Side-chain swaps in a minibinder for ribosomal protein uL6

The target was uL6, a protein of the large ribosomal subunit. Its site combined a helix, neighbouring strands and loops, and the binder was a 73-residue minibinder that laid two helices across it. All structures and effects described here were computed, with each outcome drawn from a comparison of predicted interfaces and none from experiment.

Target sequence: MSRIGKKPVPLPKGVTASISGQSIEVKGPKGTRSFSATDDVTLALDEGSVKVTPRGTSKRARQQWGMVRSQVENLVTGVTSGFKKELEISGVGYRAQMAGNVLKLSLGYSHDVNFEVPAGVTVTTPKQTEITVEGIDQQLVGQVAANIREWRRPEPYKGKGIRYKDEFIFRKEGKKK

Starting binder: GRLEALIKKYLLSLEQLRDLKELFGRLAERLAASSSERERAGIINQMRDVAYNIDIVEKGIAREAREVIEEAQ

Modelled complex:
């Protein structure tokens, strides 16, 4: 009933959680994830919610409490709705295609880039110029999307390369008329 | 002509190899600076992908060099 009472992480319909010591497992429509917290916090189930409380009053305990609560929120979101990153490819002849579990990228080089999709994410190519990375693990989805983008980052002047769909890129020609 | 096109392909493969080696170097620097087990695992996985592509391009360069020589004869 303090301001901390707003901290429980609600479990939506269809999502269950179980706690064993400092580990929590969350199961939902999109799958199952688990997370192990440091001893700086206490995890408990409380009437359809997960409550994270700091162990003690130290600055470390308060910082770890916030981090752990955010991680629990991400677990719930991941198993409920999932995480997604969308990428776009610009450049003449640049394209992406899935071949089995391999993302094949044509990026203006003499040889295609071959990227093996790691376990835990799904990569699709809705168009040859679009790449979608999806999964229940936010960090893994972000890592895979970033790795794909690193193969050819957008060029400042021509914009060729791989970018996030929602990425805002300023371009200057260096001249004004 | 044919010879000029083969030389251009070879030169593009050299450019690709340089870019791949630069990326591998950046990943190696990030790995050396990382203490997070999860971050390190992700960097290592990406380095494996880059190493695989380096191998493909290096084998292609050897083949493309032979093609240039054969066309030049």
């Amino acid at each position: 009933m303090s301001r901390i009472g707003k901290k429980p992480v609600p479990l939506p319909k269809g999502v269950t959680a179980s706690i064993s010591g400092q580990s929590i497992e969350v199961k939902g429509p999109k799958g199952t994830r688990s997370f192990s917290a440091t001893d700086d916090v206490t995890l408990a189930l409380d009437e359809g919610s997960v409550k994270v409380t700091p162990r003690g009053t130290s600055k470390r305990a308060r910082q770890q409490w916030g981090m752990v609560r955010s991680q629990v929120e991400n677990l719930v979101t991941g198993v409920t709705s999932g995480f997604k990153k969308e990428l776009e490819i610009s450049g003449v002849g640049y394209r992406a295609q899935m071949a089995g579990n391999v993302l094949k990228l044509s990026l203006g080089y003499s040889h295609d880039v071959n990227f093996e999709v790691p376990a835990g994410v799904t990569v699709t190519t809705p168009k040859q110029t679009e790449i979608t990375v999806e999964g229940i693990d936010q960090q893994l989805v972000g890592q895979v999307a970033a790795n794909i983008r690193e193969w050819r980052r957008p060029e400042p002047y021509k914009g060729k390369g791989i970018r996030y769909k929602d990425e805002f890129i300023f371009r200057k020609e260096g001249k004004k008329k | 002509g044919r010879l000029e096109a083969l030389i251009k392909k070879y030169l593009l493969s050299l450019e690709q190899l340089r870019d791949l080696k630069e990326l591998f170097g950046r990943l190696a620097e990030r790995l050396a600076a990382s203490s997070s087990e999860r971050e390190r695992a992700g960097i290592i996985n990406q380095m494996r992908d880059v190493a695989y592509n380096i191998d493909i391009v290096e084998k292609g360069i050897a083949r493309e060099a032979r093609e240039v020589i054969e066309e030049a004869q």

In the starting model, the binder's first helix ran from the target loop bearing Tyr109, Ser110 and His111 to the target's helical Glu150 and Trp151. The second helix reached from the target's Asp137 and Gln139, past Asn147 and the strand from Val113 to Glu116, to His111. Each design was made from, and compared with, the best one so far, called the template. Swaps always refer to binder residues.

The first design, N53Y, was expected to reduce affinity sharply. The binder's Asn53, on the second helix, had hydrogen-bonded to the backbone of target Asn114 while resting against Val113 and Trp151. With tyrosine, the complex could not be modelled reliably. A large ring may not fit where a short amide reached the strand.

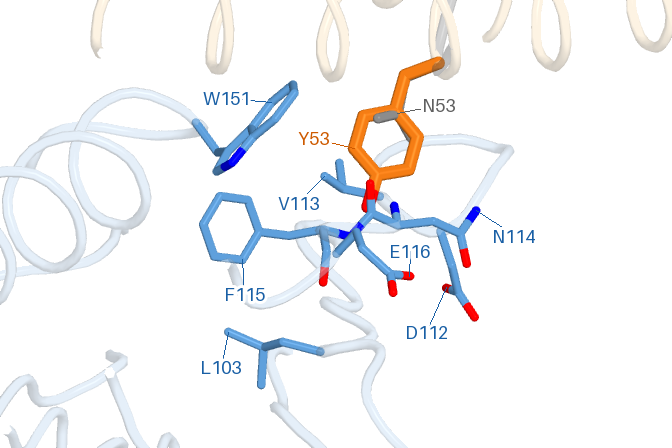
N53Y laid onto the template's pose near target Val113, Asn114 and Trp151, with the old side chain gray, the new one orange and target residues blue. Throughout, dashed lines are the polar contacts of just the one model drawn; the text goes by what most predictions agree on, which may be fewer bonds.

With N53D, predicted affinity also fell steeply, and the binder's placement was uncertain. Aspartate has nearly the shape of asparagine, so size alone could not account for both results. It adds a charge and lacks the amide's hydrogen-bond donor, suggesting that this position needed the right chemistry as well as the right size.

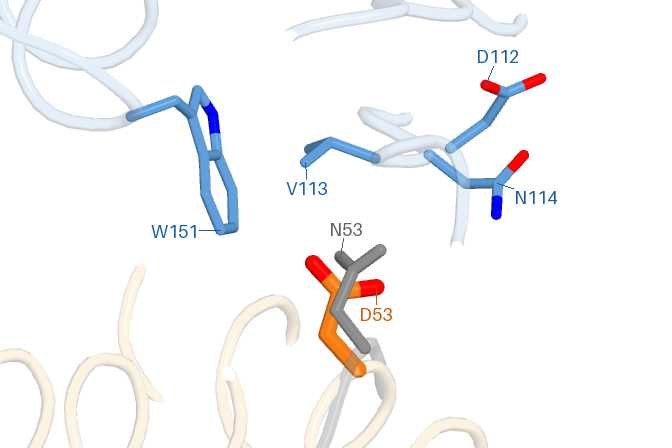
N53D overlaid on the template's pose, with target Val113, Asn114 and Trp151.

Q16F, on the first helix, was expected to weaken binding greatly. The binder's Gln16 had lain against target Tyr109 and His111 and hydrogen-bonded to the His111 backbone. No dependable arrangement emerged for phenylalanine, whose ring might suit aromatic neighbours but cannot supply that bond.

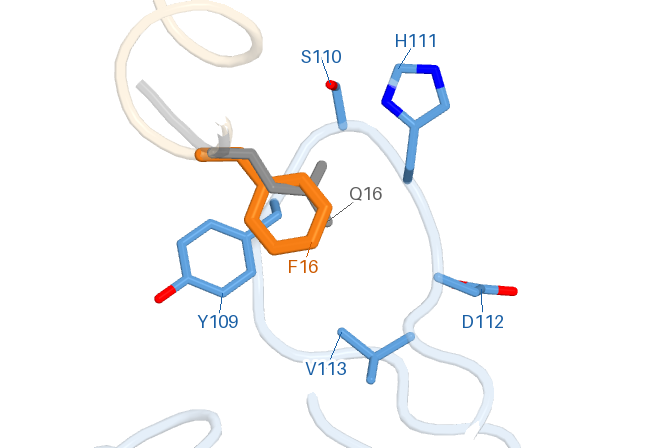
Q16F beside target Tyr109, Ser110 and His111.

Pairing S13E with E64W brought a large drop in expected affinity. The binder's Ser13 had hydrogen-bonded to target Ser110 and His111, and its Glu64 to His111 from the other helix. Bulkier residues may have crowded this loop, but the new model was too uncertain to show it or to separate the swaps.

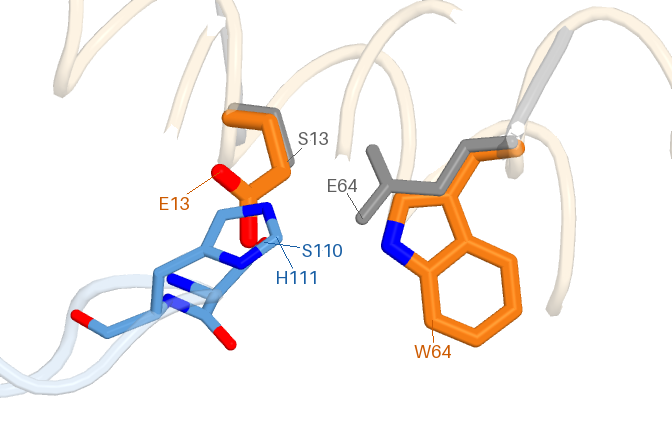
S13E and E64W overlaid on the template's pose, with target Ser110 and His111.

V50W was likewise predicted to reduce affinity by a wide margin. The binder's Val50, on the second helix, had made a compact nonpolar contact with target Trp151. The variant found no convincing placement, perhaps because a second tryptophan needed more room than there was.

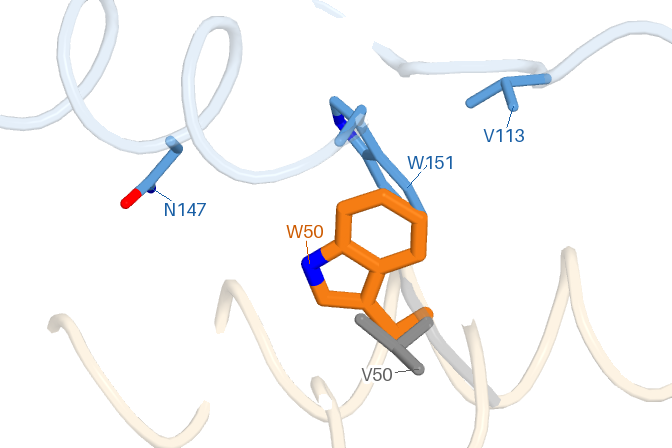
V50W overlaid on the template's pose, near target Val113, Asn147 and Trp151.

The design combining S13A and V57I was expected to bind far more weakly. Alanine removed the hydroxyl with which the binder's Ser13 had engaged target Ser110 and His111, while isoleucine enlarged Val57, which had leaned on His111. No reliable complex resulted. Both designs lacking Ser13 had now fared badly, hinting that its hydroxyl mattered, though each carried another swap.

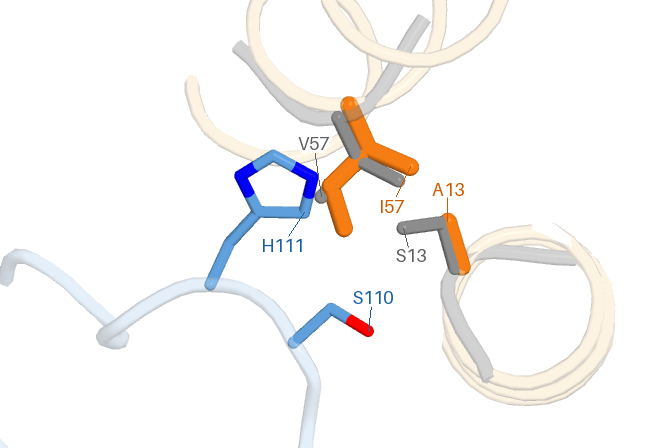
S13A and V57I overlaid on the template's pose, with target Ser110 and His111.

For Q16N with L23K, the expected loss of affinity was again large. Asparagine kept the amide of the binder's Gln16 but shortened its reach toward the target's His111 backbone. Lysine put a charge where Leu23, also on the first helix, had covered target Glu150 and Trp151. Either could have been responsible, and the model was too doubtful to decide.

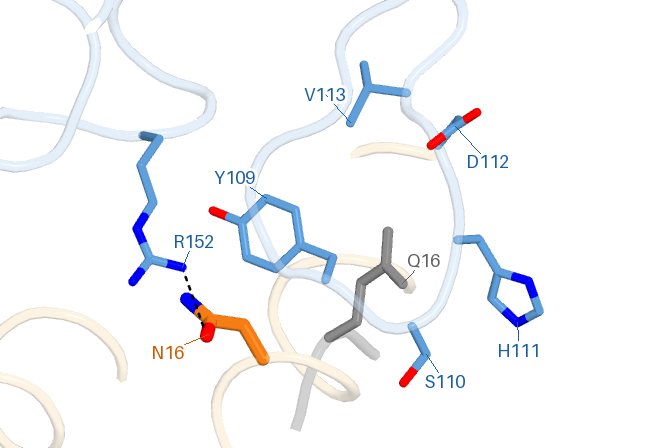
Q16N near target Tyr109, Ser110 and His111.

K9I, early in the first helix, was expected to cut affinity severely. The binder's Lys9 had formed a hydrogen bond with target Ser110 through backbone atoms, yet isoleucine left the complex without a trustworthy arrangement. That contact did not readily explain the loss. None of these designs had displaced the starting template.

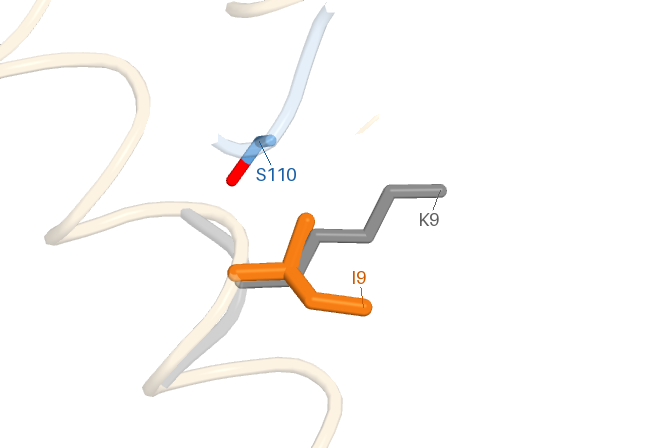
K9I overlaid on the template's pose, beside target Ser110.

N45H was expected to enhance affinity greatly. The binder's Asn45, on the second helix, had made no consistent contact with the target. Histidine hydrogen-bonded to the backbone of target Glu116 and settled against Pro118, and the binder's Asp49 also gained a bond to the Glu116 backbone. A polar ring probably suited this spot because it could both bond to the strand and cover the proline. This design became the template.

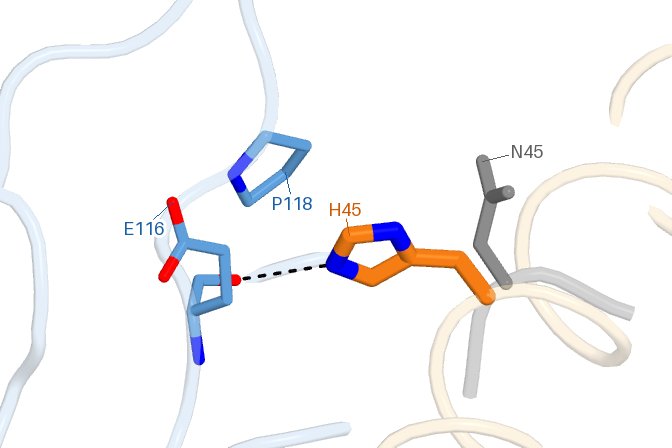
N45H with target Glu116 and Pro118.

Together, D19W and Q46G were expected to reduce affinity. On the first helix, Trp19 touched target Tyr109 and Trp151 but gave up the hydrogen bond from Asp19 to Tyr109. On the second, Gln46 had rested on target Asn147 and bonded to its backbone, whereas glycine hardly reached it. The binder's Glu15 gained contact with Tyr109 and its Gly42 a backbone bond to Asn147, but His45 and Asp49 lost their bonds to Glu116, and Tyr52 left Asn114. The losses apparently outweighed the gains, though neither swap was tested alone.

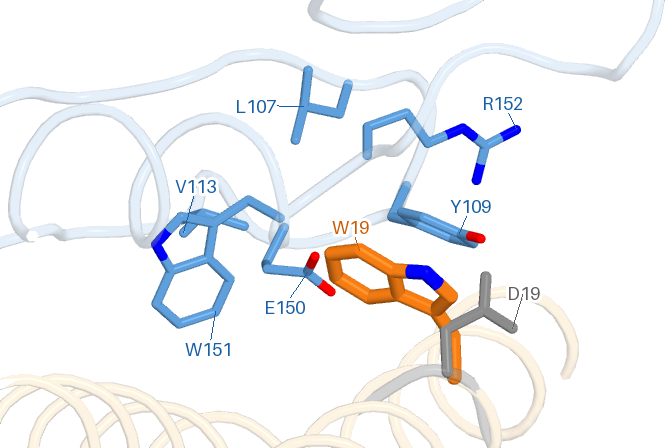
D19W near target Tyr109, Glu150 and Trp151.

Predicted affinity dropped a long way with L23V and E64D. Each shortened a binder side chain: Leu23 had reached target Glu150 and Trp151, and Glu64 had bonded to His111. Similar chemistry with less reach may have been insufficient, but there was no dependable model to show which change mattered.

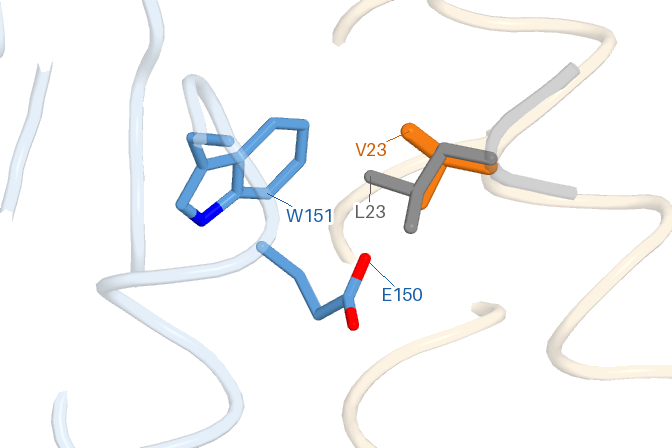
L23V beside target Glu150 and Trp151.

I56Y with V57A was expected to reduce affinity drastically. The binder's Ile56 had only grazed target His111 and Asn114, while Val57 had sat against His111. The pair added bulk at one position and removed it at the next, possibly spoiling the fit around His111, although the variant's placement remained unresolved.

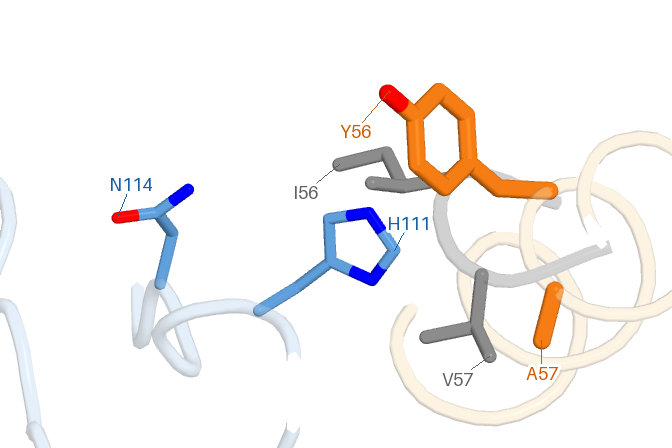
I56Y and V57A with target His111 and Asn114.

Q46L combined with A62E was expected to enhance affinity. Leucine gave up the glutamine's hydrogen bond to the target's Asn147 backbone but nestled among Phe115, Asn147, Glu150 and Trp151. The binder's His45 gained contact with Phe115, and its Arg38 and Gly42 gained backbone bonds to Gln143 and Asn147 respectively, while Asn53 drew away from Val113. Binder position 62 made no lasting contact before or after. Nonpolar packing beside the aromatic rings was therefore the likelier cause, though the swaps were not separated. Both were carried into the new template.

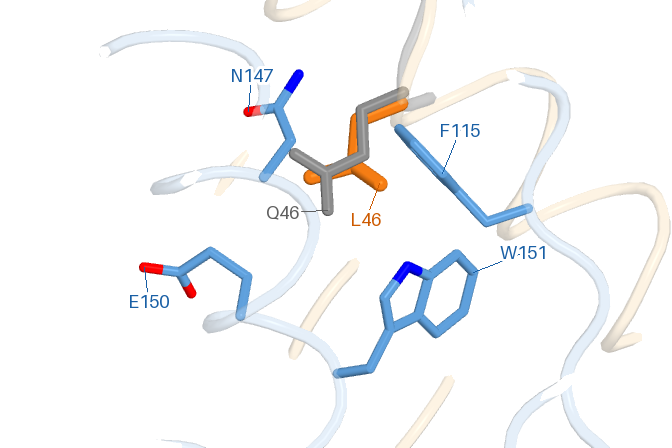
Q46L among target Phe115, Asn147, Glu150 and Trp151.

The pair L12F and N53S lowered expected affinity, and the binder shifted on the target. Its Leu12 had skimmed target Gly108, Tyr109 and Ser110, whereas phenylalanine brushed only Gly108. Ser53 stayed against Trp151 but bonded to His111 in place of the Asn114 backbone. The binder's Asp19 gained a salt bridge to Arg152, Leu20 met Tyr109 and Arg26 bonded to the Glu150 backbone, but Lys9 and Ser13 lost hydrogen bonds to the target loop. The result fitted the earlier preference for Asn53, although L12F may have contributed.

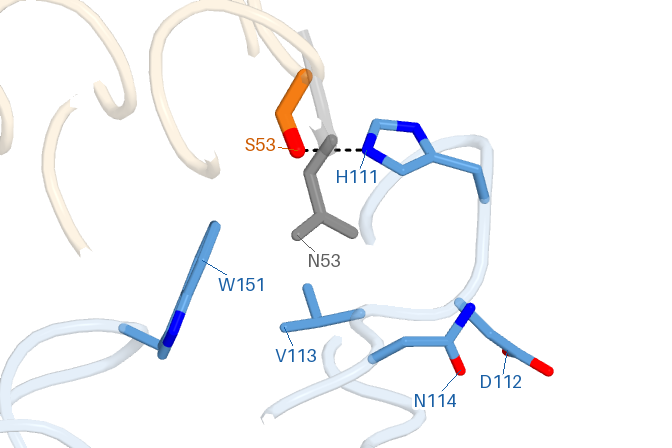
N53S with target His111, Asn114 and Trp151.

D49N was expected to enhance affinity. Like Asp49, the binder's Asn49 lay against target Phe115 and Trp151 and hydrogen-bonded to the Glu116 backbone, so the contacts did not explain the gain. Plausibly, a neutral amide cost less to bury beside aromatic rings and an acidic residue. This design took over as the template.

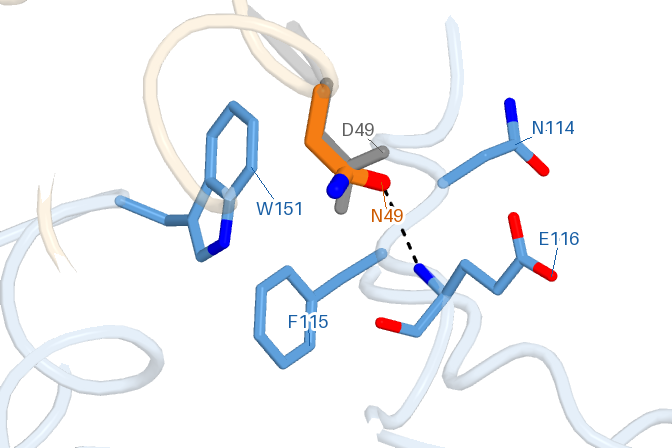
D49N near target Phe115, Glu116 and Trp151.

E15Q left expected affinity essentially unchanged. The binder's Glu15, on the first helix, had only skirted target Tyr109 and Arg152, and glutamine just brushed Tyr109. Charge seemed to matter little at so peripheral a position, and the swap was not kept.

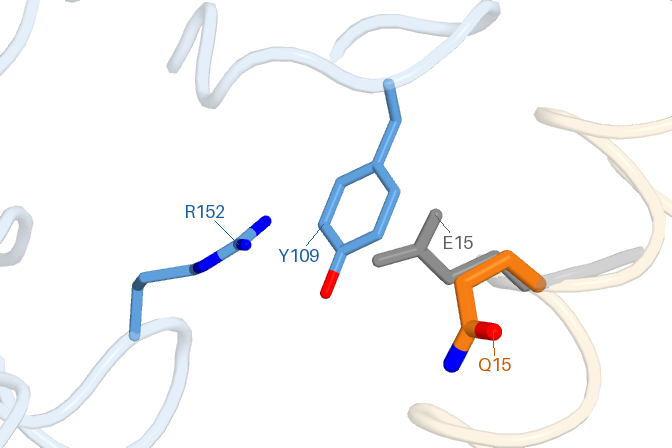
E15Q near target Tyr109 and Arg152.

The best design overall carried N45H, Q46L, D49N and A62E. Its interface was modelled with confidence, and its predicted affinity was far above that of the start.

Final binder: GRLEALIKKYLLSLEQLRDLKELFGRLAERLAASSSERERAGIIHLMRNVAYNIDIVEKGIEREAREVIEEAQ

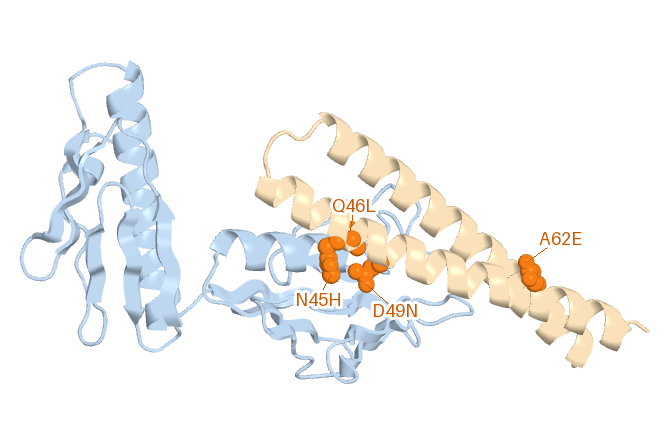
The whole final complex, with the target pale blue, the binder pale orange and the side chains that differ from the start as orange spheres.

The predictions favored a binder that surrounded target Trp151 with moderately sized nonpolar side chains, namely Leu20, Leu23, Leu46 and Val50. Along the target strand they favored neutral hydrogen-bonding groups: His45 and Asn49 facing the Glu116 backbone, and Asn53 facing that of Asn114. At the loop from Tyr109 to His111, they supported keeping the binder's Lys9 and Gln16 and, on less direct evidence, Ser13, Asp19, Val57 and Glu64. The salt bridges from binder Arg26 to target Glu150 and from Arg38 to Asp137 persisted but were never tested. The changes to avoid, by these predictions, were large aromatic rings at binder positions 16, 50 and 53, acidic residues at 49 and 53, and probably any shortening of side chains that already reached the target.